Mutating a nanobody against a Ciona death domain-containing protein

Target, a death domain-containing protein from Ciona: MQEYVLIKMLRYAATKCPEDDFERICQKFKINGDDVTTIMSQEGKSFRDRLFKLFTIWRERQPVAPDVVQQKFIHAIDLVDLPRLVSQLRAITTYTKATRL

Starting nanobody, numbered sequentially along its chain: QVQLAESGGGLVQAGGSLRLSCAASGRISSNFLVGWFRQAPGKERDFVAGIFWSSGTTYYADSVKGRFTITRDNYKNTLYLQMDSLKPEDTAVYYCKGVNFASRSSEFDDVWGQGTLVTVSS

Co-folded model of the target and the binder:
């Protein structure tokens, strides 16, 4: 349940992040050479698919519970300076927790 | 359609240096991540180095950090790879590739040049 919500958050962010912010996203998510290799090797993939893959790689490196990863993801997006997206992601987590209860 | 052409390969002794060039047939825009890959016979293509065209921010494979330097020249529409302290393990065909993150078409994504052979002898 919590992992499903997290994956939806990653996909949503991938569809909403501006293309012009890609370099800053890489910086704030601390993308390294292995990750650049993965991104550069995705032939025929859209920006949105590459960005989703980047977020998935980042998620796999978070050795904590999915609800903690959700908050870490929102914080990283906040560091990119995308306040509208931050608000949208927070709304997703709040609504989902309420409906779970 | 943009074309990429690599040059500058050759035979060099271990410890030597080479400089590779990758010339684009069209202007490389600010939304490009461009880079070098290499392929030894019978192996997959491995990432070597990449650069965000606009900012000049660079990325390197661990195996080449401190030895290789990627740069670009906006006027010449050209990407460079300075290779120092070359080792026999660096022997490969070197390819360049570009990714345009603002384009809905993958103008550089599926284009590999012919490559340029680098041979490092002991």
């Amino acid at each position: 349940m919590q992992e499903y919500v997290l994956i939806k958050m990653l996909r949503y962010a991938a569809t909403k992040c501006p293309e012009d912010d890609f370099e800053r996203i890489c910086q704030k998510f601390k993308i390294n050479g292995d990750d650049v290799t993965t991104i550069m090797s995705q032939e025929g993939k859209s920006f949105r698919d590459r960005l989703f893959k980047l977020f998935t790689i980042w998620r796999e490196r978070q050795p904590v519970a999915p609800d903690v990863v959700q908050q870490k993801f929102i914080h990283a997006i906040d560091l990119v300076d995308l306040p509208r997206l931050v608000s949208q992601l927070r709304a997703i987590t709040t609504y989902t927790k309420a409906t779970r209860l | 359609q943009v074309q990429l052409a690599e040059s500058g390969g050759g035979l060099v002794q271990a410890g030597g240096s080479l400089r590779l060039s990758c010339a684009a047939s069209g202007r490389i825009s600010s939304n490009f991540l461009v880079g070098w890959f290499r392929q030894a016979p019978g192996k997959e293509r491995d990432f070597v180095a990449g650069i965000f065209w606009s900012s000049g921010t660079t990325y390197y494979a661990d195996s080449v950090k401190g030895r290789f330097t990627i740069t670009r020249d906006n006027y010449k529409n050209t990407l460079y790879l300075q290779m120092d302290s070359l080792k026999p393990e660096d022997t490969a065909v070197y390819y360049c590739k570009g990714v345009n993150f603002a384009s809905r078409s993958s103008e550089f994504d599926d284009v590999w040049g012919q490559g340029t052979l680098v041979t490092v002898s002991s």

All structures here are computed, and every verdict on binding is a prediction drawn from them rather than a measurement.

1. The first mutant is p.Leu33Gly/p.Tyr59Val. In the starting binder, Leu33 of CDR1 rests on target Met40, and Tyr59 of CDR2 on target Val36. Swap in both mutations and the predicted result is a much weaker binder. No reliable pose emerges. Both changes remove hydrophobic surface, and either could be responsible. The start remains the running best.

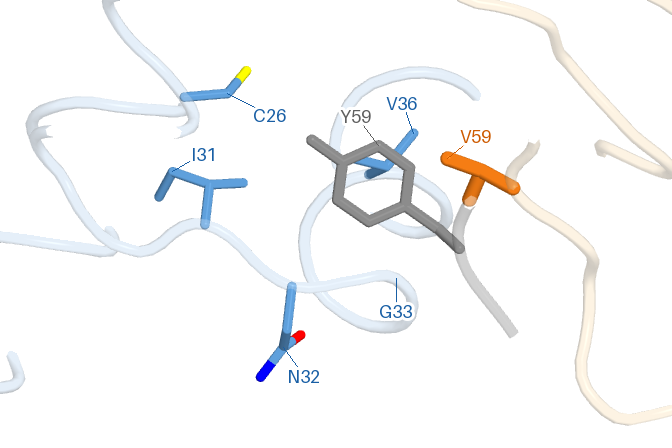
The site of p.Tyr59Val with target Cys26, Ile31, Asn32, Gly33 and Val36; close-ups show the old side chain in gray, the new in orange and target residues in blue. Only one of the repeated predictions is pictured each time, with dashes for its possible hydrogen bonds; a bond that most other predictions lack is treated as absent in the text.

2. Mutation p.Leu33Val shortens the binder side chain that meets target Met40. Predicted binding goes down, and the mutant is dropped. Its pose is uncertain, but valine is still hydrophobic, which suggests that this position also needs leucine's reach.

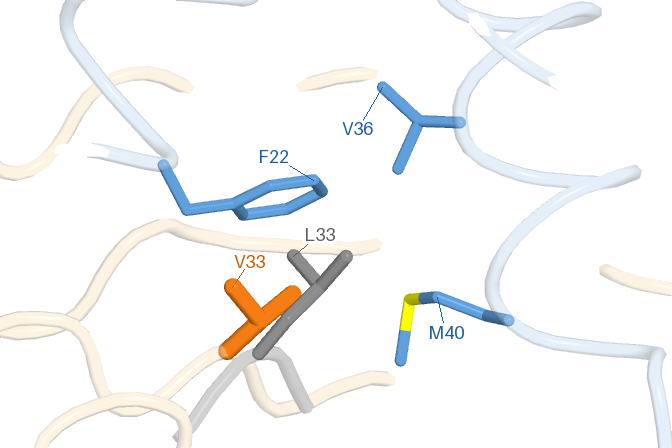
The site of p.Leu33Val with target Phe22, Val36 and Met40.

3. Mutation p.Gly35Asn adds a side chain in CDR1, where glycine only grazes target Met40. It is expected to weaken the complex greatly and is not kept. The model finds no dependable placement for the binder, perhaps because there is little room here for a polar amide.

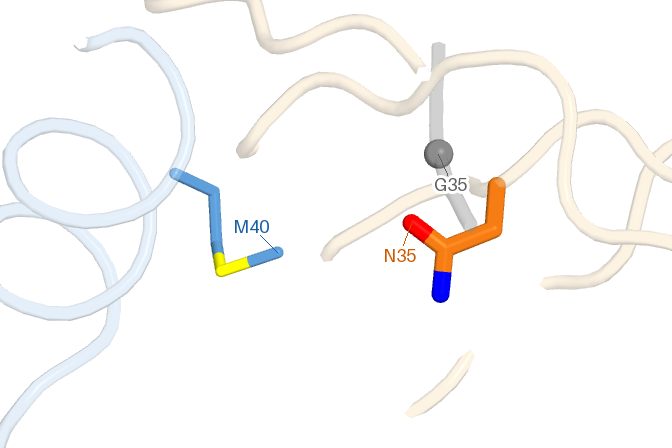
The site of p.Gly35Asn with target Met40.

4. Mutant p.Ser55Pro/p.Tyr59Asp/p.Lys97Gln alters three contacts. Binder Ser55 hydrogen-bonds to target Glu23, Tyr59 lies against target Val36, and Lys97 hydrogen-bonds to the backbone of target Met40. The predicted effect, judged against the running best, is a large reduction, so the start stands. With no trustworthy pose, proline's rigidity, a charge beside Val36 and the loss of lysine all remain possible causes.

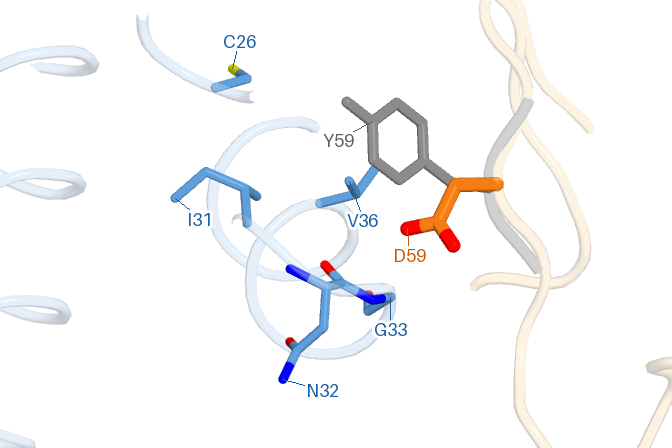
The site of p.Tyr59Asp, with the mutant overlaid on the earlier design's pose, beside target Cys26, Ile31, Asn32, Gly33 and Val36.

5. Mutation p.Ser55Leu replaces the CDR2 serine that hydrogen-bonds to target Glu23. The predicted outcome is a large gain of affinity, making this the running best. Leu55 lies against Glu23 and bonds to it through the binder's backbone, as Gly56 now does too. In CDR1, Ser30 gains a hydrogen bond to target Asp20, and Asn31 one to the backbone of target Glu19. Leucine probably covers the nonpolar stem of the glutamate and helps seat both loops.

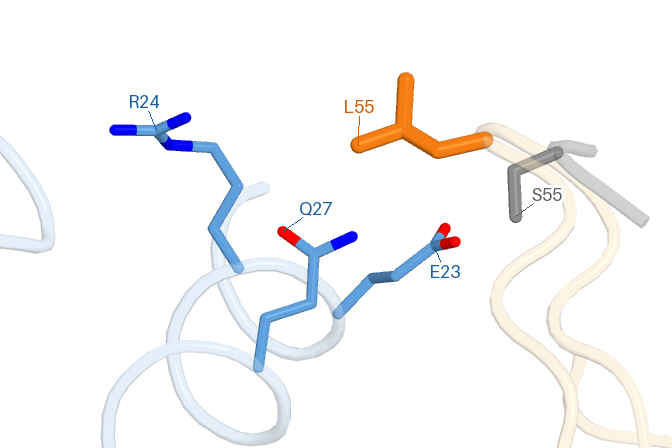
The site of p.Ser55Leu with target Glu23, Arg24 and Gln27.

6. Mutant p.Val99Leu/p.Asn100Gln changes CDR3, where Val99 now touches target Met40 and Asn100 has no lasting contact. Checked in silico, it looks like an upgrade and becomes the running best. Leu99 reaches target Arg50 as well as Met40, while Gln100 stays free. Binder Phe101 gains contact with target Glu19, although Thr57 and Lys97 lose packing against target Gln27 and Glu43, respectively. Fuller packing at 99 is a plausible cause, but neither mutation is tested alone.

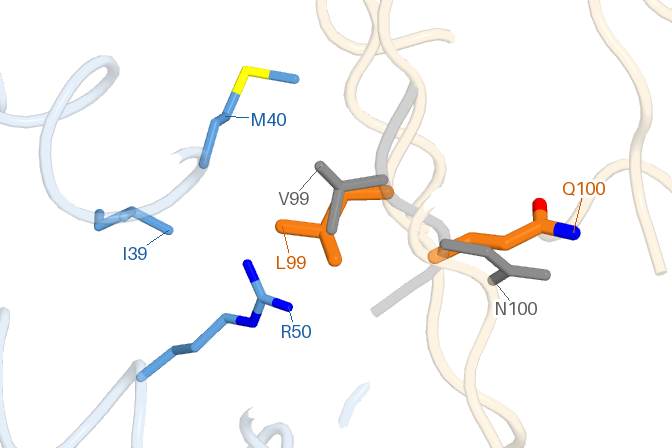
The sites of p.Val99Leu/p.Asn100Gln with target Ile39, Met40 and Arg50.

7. Next comes p.Ser29Gly/p.Asp110Ser. Binder Ser29 has no regular partner, whereas Asp110 touches target Glu43, bonds to the backbone of target Gly44 and forms a salt bridge with target Arg50. With these swaps the binder is predicted to end up far weaker, and both are discarded. Ser110 offers only a hydrogen bond to Glu43, and binder Asn31 loses its bond to target Glu19. The missing salt bridge is the likeliest cause, though Gly29 may also loosen CDR1.

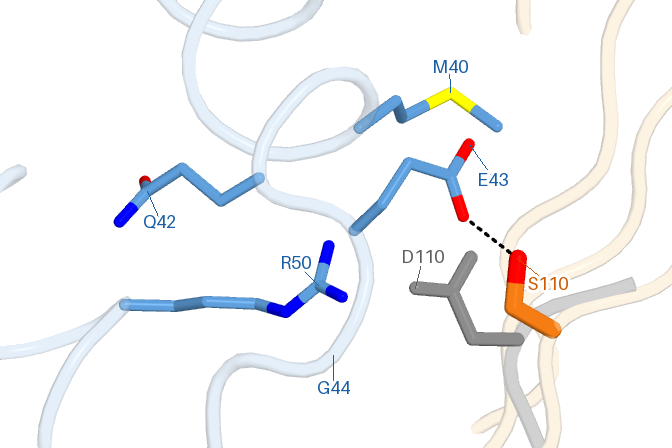
The site of p.Asp110Ser with target Met40, Gln42, Glu43, Gly44 and Arg50.

8. In p.Thr58Glu/p.Leu99Ile/p.Phe108Val, the outgoing Thr58 has no stable contact, Leu99 touches target Met40 and Arg50, and Phe108 lies along target Gly44, Lys45 and Ser46. Computed binding goes up, and all three mutations enter the running best. Glu58 remains free, Ile99 keeps only Met40, and Val108 keeps only Ser46. These reduced contacts do not explain the gain.

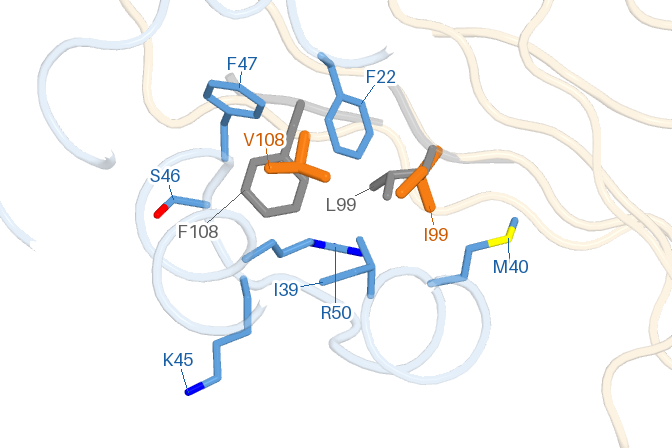
The sites of p.Leu99Ile/p.Phe108Val with target Phe22, Ile39, Met40, Lys45, Ser46, Phe47 and Arg50.

9. Mutation p.Leu55Ser restores the original residue where leucine covers target Glu23 and bonds to it through the backbone. This is expected to weaken the complex, so leucine stays. Serine still hydrogen-bonds to Glu23, and binder Tyr59 picks up target Gly33. However, binder Ser30, Asn31 and Gly56 lose contacts with target Asp20, Glu19 and Glu23, respectively. This near reversal of mutant 5 supports the idea that leucine steadies contacts beyond its own.

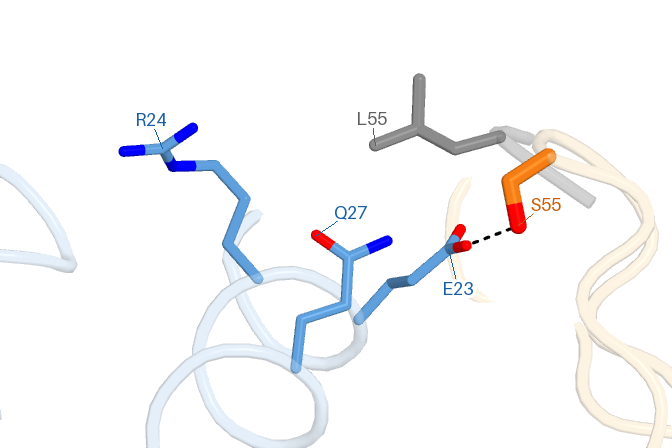
The site of p.Leu55Ser with target Glu23, Arg24 and Gln27.

10. Mutation p.Gly35Asn returns on the current running best, where the glycine still only brushes target Met40. Its computed effect on binding is a large reduction, and it is rejected. Asn35 hydrogen-bonds to target Thr37, but the binder shifts. Binder Phe52 gains target Val36 and Met40, while Asn31 leaves target Glu19 and Phe22, and Leu33 also leaves Phe22. The added side chain seems to fit only by displacing the binder.

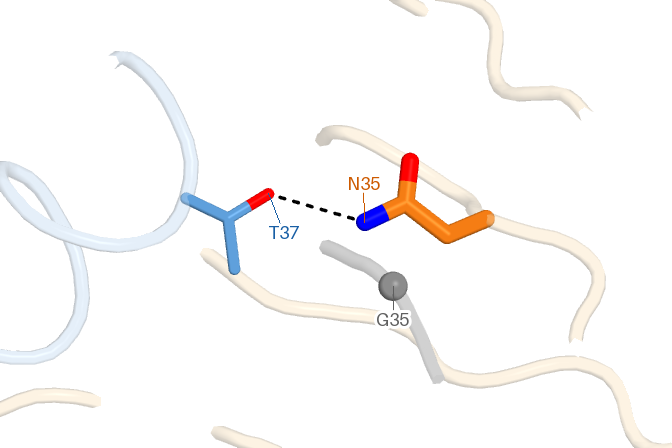
The site of p.Gly35Asn with target Thr37.

11. Mutant p.Ile99Trp/p.Ser103Tyr brings two aromatics into CDR3. Ile99 rests on target Met40, and Ser103 skims target Glu19 and Asp20. The prediction is a large loss of affinity, leaving the running best unchanged. Trp99 trades Met40 for target Phe22, Ile39 and Arg50, and Tyr103 finds no steady partner. Binder Ser30 loses target Asp20, and Asn31 loses its packing on target Glu19 and Phe22. The added bulk may lift CDR1 away.

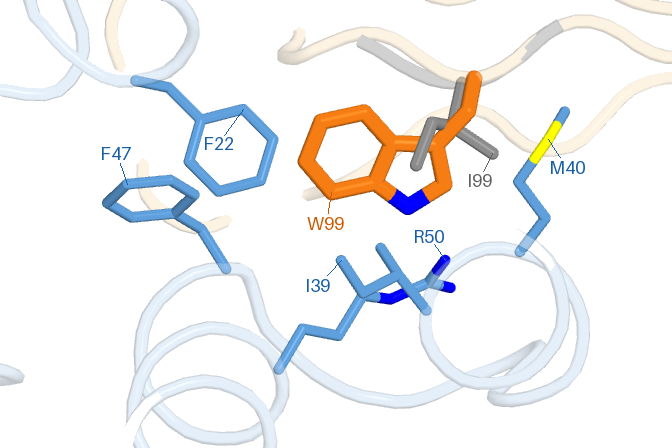
The site of p.Ile99Trp with target Phe22, Ile39, Met40, Phe47 and Arg50.

12. Mutant p.Leu33Phe/p.Ala102Leu enlarges two binder residues. Leu33 spans target Phe22 and Met40, and Ala102 just reaches target Glu19. In silico it looks like a major downgrade and is set aside. Phe33 keeps Met40 but exchanges Phe22 for target Val36 and Thr37, while Leu102 has no lasting contact. The pose shifts, and the same Ser30 and Asn31 contacts disappear. The ring may be too large here, although Leu102 could contribute.

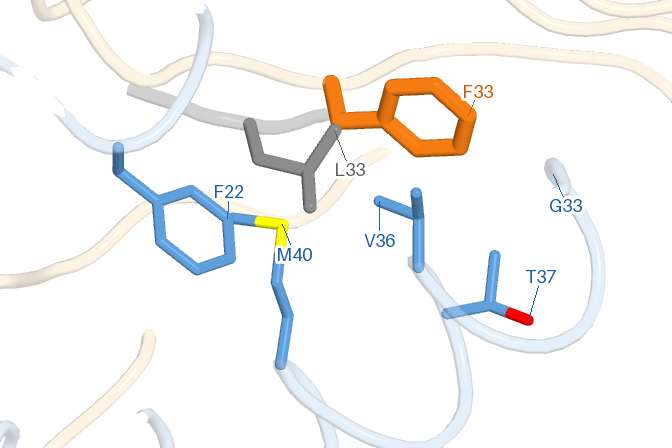
The site of p.Leu33Phe with target Phe22, Gly33, Val36, Thr37 and Met40.

13. Next is p.Leu55Ile/p.Gly56Arg/p.Gly98Ala. Binder Leu55 and Gly56 both bond to target Glu23 through their backbones, and Gly98 lightly touches target Met40. Swap these in and the modelled binder ends up much weaker, so none is kept. Ile55 preserves leucine's contacts, but neither Arg56 nor Ala98 engages the target. Binder Trp53 and Ser54 gain backbone bonds to Glu23, while the Ser30 and Asn31 contacts go. CDR2 has probably rearranged, perhaps because it needs glycine's flexibility at 56.

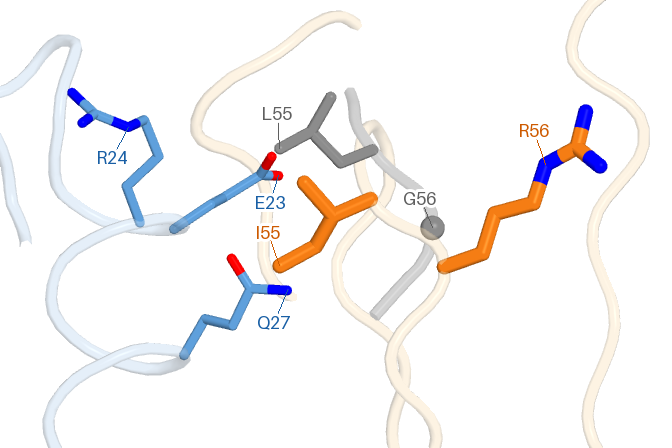
The sites of p.Leu55Ile/p.Gly56Arg with target Glu23, Arg24 and Gln27.

14. Mutant p.Ser54Phe/p.Leu55Met/p.Tyr59Arg reworks CDR2. Ser54 grazes target Glu23, Leu55 covers it, and Tyr59 lies across target Ile31, Asn32 and Val36. Predicted binding falls steeply, and the running best stands. Phe54 adds a backbone bond to Glu23, Met55 extends to target Gln27, and Arg59 bonds to the backbone of Ile31. Yet binder Ser30, Asn31 and Gly56 lose contacts with target Asp20, Glu19 and Glu23. These losses may outweigh the gains, though no single mutation can be blamed.

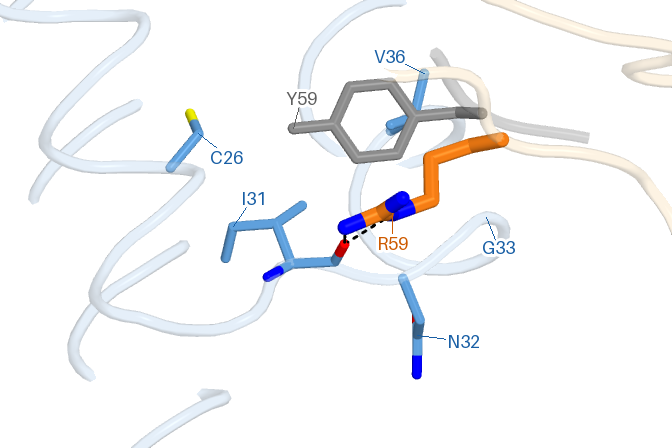
The site of p.Tyr59Arg with target Cys26, Ile31, Asn32, Gly33 and Val36.

15. Mutant p.Phe52Tyr/p.Asp110Glu makes two conservative changes. Binder Phe52 sits against target Phe22, Glu23 and Cys26, and Asp110 engages target Glu43, Gly44 and Arg50. The pair is expected to weaken the complex greatly and is dropped. Both new residues keep their predecessors' contacts, so local interactions do not explain the result. The Ser30 and Asn31 contacts are lost, hinting that an extra hydroxyl or methylene can disturb the fit at a distance.

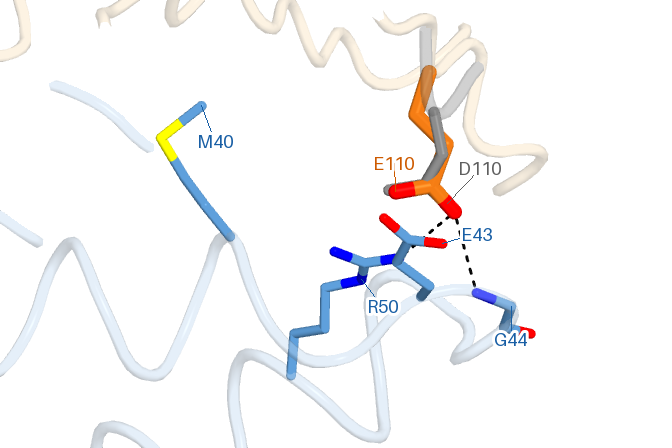
The site of p.Asp110Glu with target Met40, Glu43, Gly44 and Arg50.

16. Mutant p.Leu33Thr/p.Asp110Glu replaces the leucine spanning target Phe22 and Met40, and the aspartate paired with target Arg50. Against the running best, the predicted effect is a large reduction, and neither mutation is retained. Thr33 reaches only Met40. Glu110 keeps the salt bridge but brings its charge close to target Glu43. Despite some new contacts, binder Asn31 leaves Phe22, and binder Phe47 leaves target Gly33 and Val36. Poorer packing and charge repulsion may both contribute.

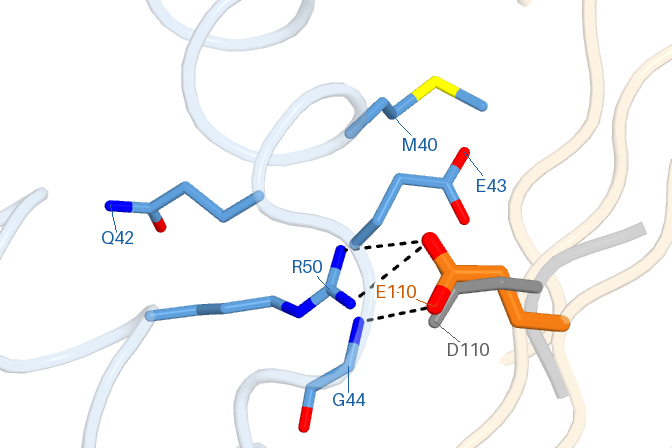
The site of p.Asp110Glu with target Met40, Gln42, Glu43, Gly44 and Arg50.

17. In p.Ser54Gly/p.Leu55Met/p.Ile99Tyr, the outgoing Ser54 and Leu55 border target Glu23, and Ile99 rests on target Met40. The predicted outcome is a large loss of affinity, so the running best is unchanged. Gly54 still only brushes Glu23, and Met55 adds target Arg24. Tyr99 leaves Met40 for target Phe22 and Arg50, hydrogen-bonding to the latter. The Ser30 and Asn31 contacts vanish as they did with Trp99, which suggests, without proving, that a ring at 99 fits poorly.

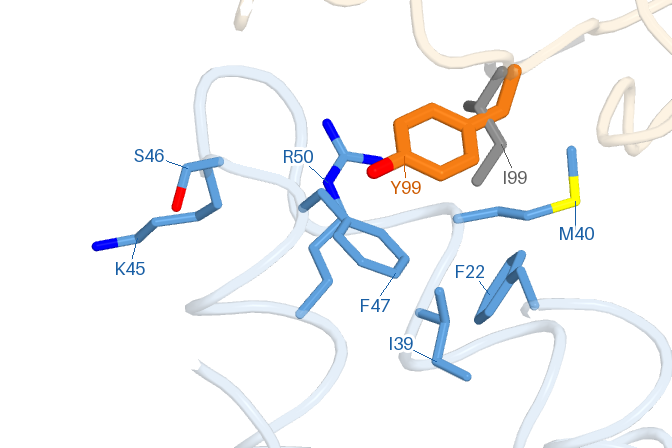
The site of p.Ile99Tyr with target Phe22, Ile39, Met40, Lys45, Ser46, Phe47 and Arg50.

The best design overall is mutant 8, which differs from the start by p.Ser55Leu/p.Thr58Glu/p.Val99Ile/p.Asn100Gln/p.Phe108Val. It has a confidently modelled interface and is predicted to bind far better than the start.

Final nanobody: QVQLAESGGGLVQAGGSLRLSCAASGRISSNFLVGWFRQAPGKERDFVAGIFWSLGTEYYADSVKGRFTITRDNYKNTLYLQMDSLKPEDTAVYYCKGIQFASRSSEVDDVWGQGTLVTVSS

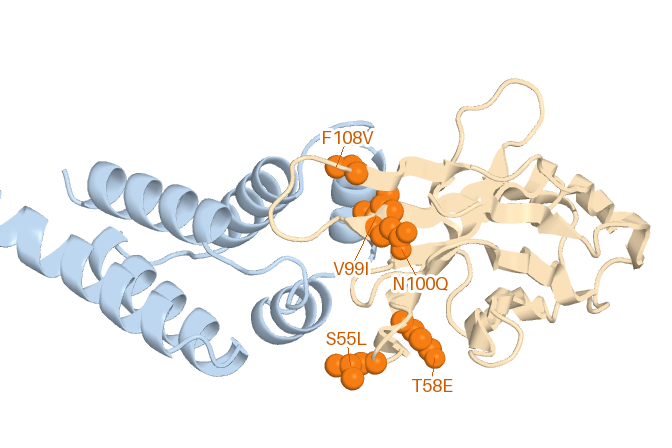
The final complex, with the target in pale blue, the binder in pale orange and side chains that differ from the start as orange spheres.

For this target, the predictions favor close hydrophobic cover of Phe22, Val36 and Met40. On the binder, that means leucine at 33, a medium aliphatic residue such as isoleucine at 99, and the existing aromatics Phe37, Phe47, Phe52, Tyr59 and Phe101. Target Glu23 is best served by CDR2 hydrogen bonds, with Gly56 retained and leucine at 55, the only gain traced to a single mutation. At the edges, the favored binder pairs Asp110 with target Arg50, Lys97 with target Met40 and Glu43, and Ser30 and Asn31 with target Asp20 and Glu19.

The predictions argue against shortening binder Leu33 or placing asparagine at 35. Less firmly, because the mutations came in groups, they disfavor rings at 33 or 99 and replacing Tyr59 or Asp110. New local contacts are no guarantee of improvement, since many mutants that gain them lose CDR1's hold on target Glu19, Asp20 and Phe22.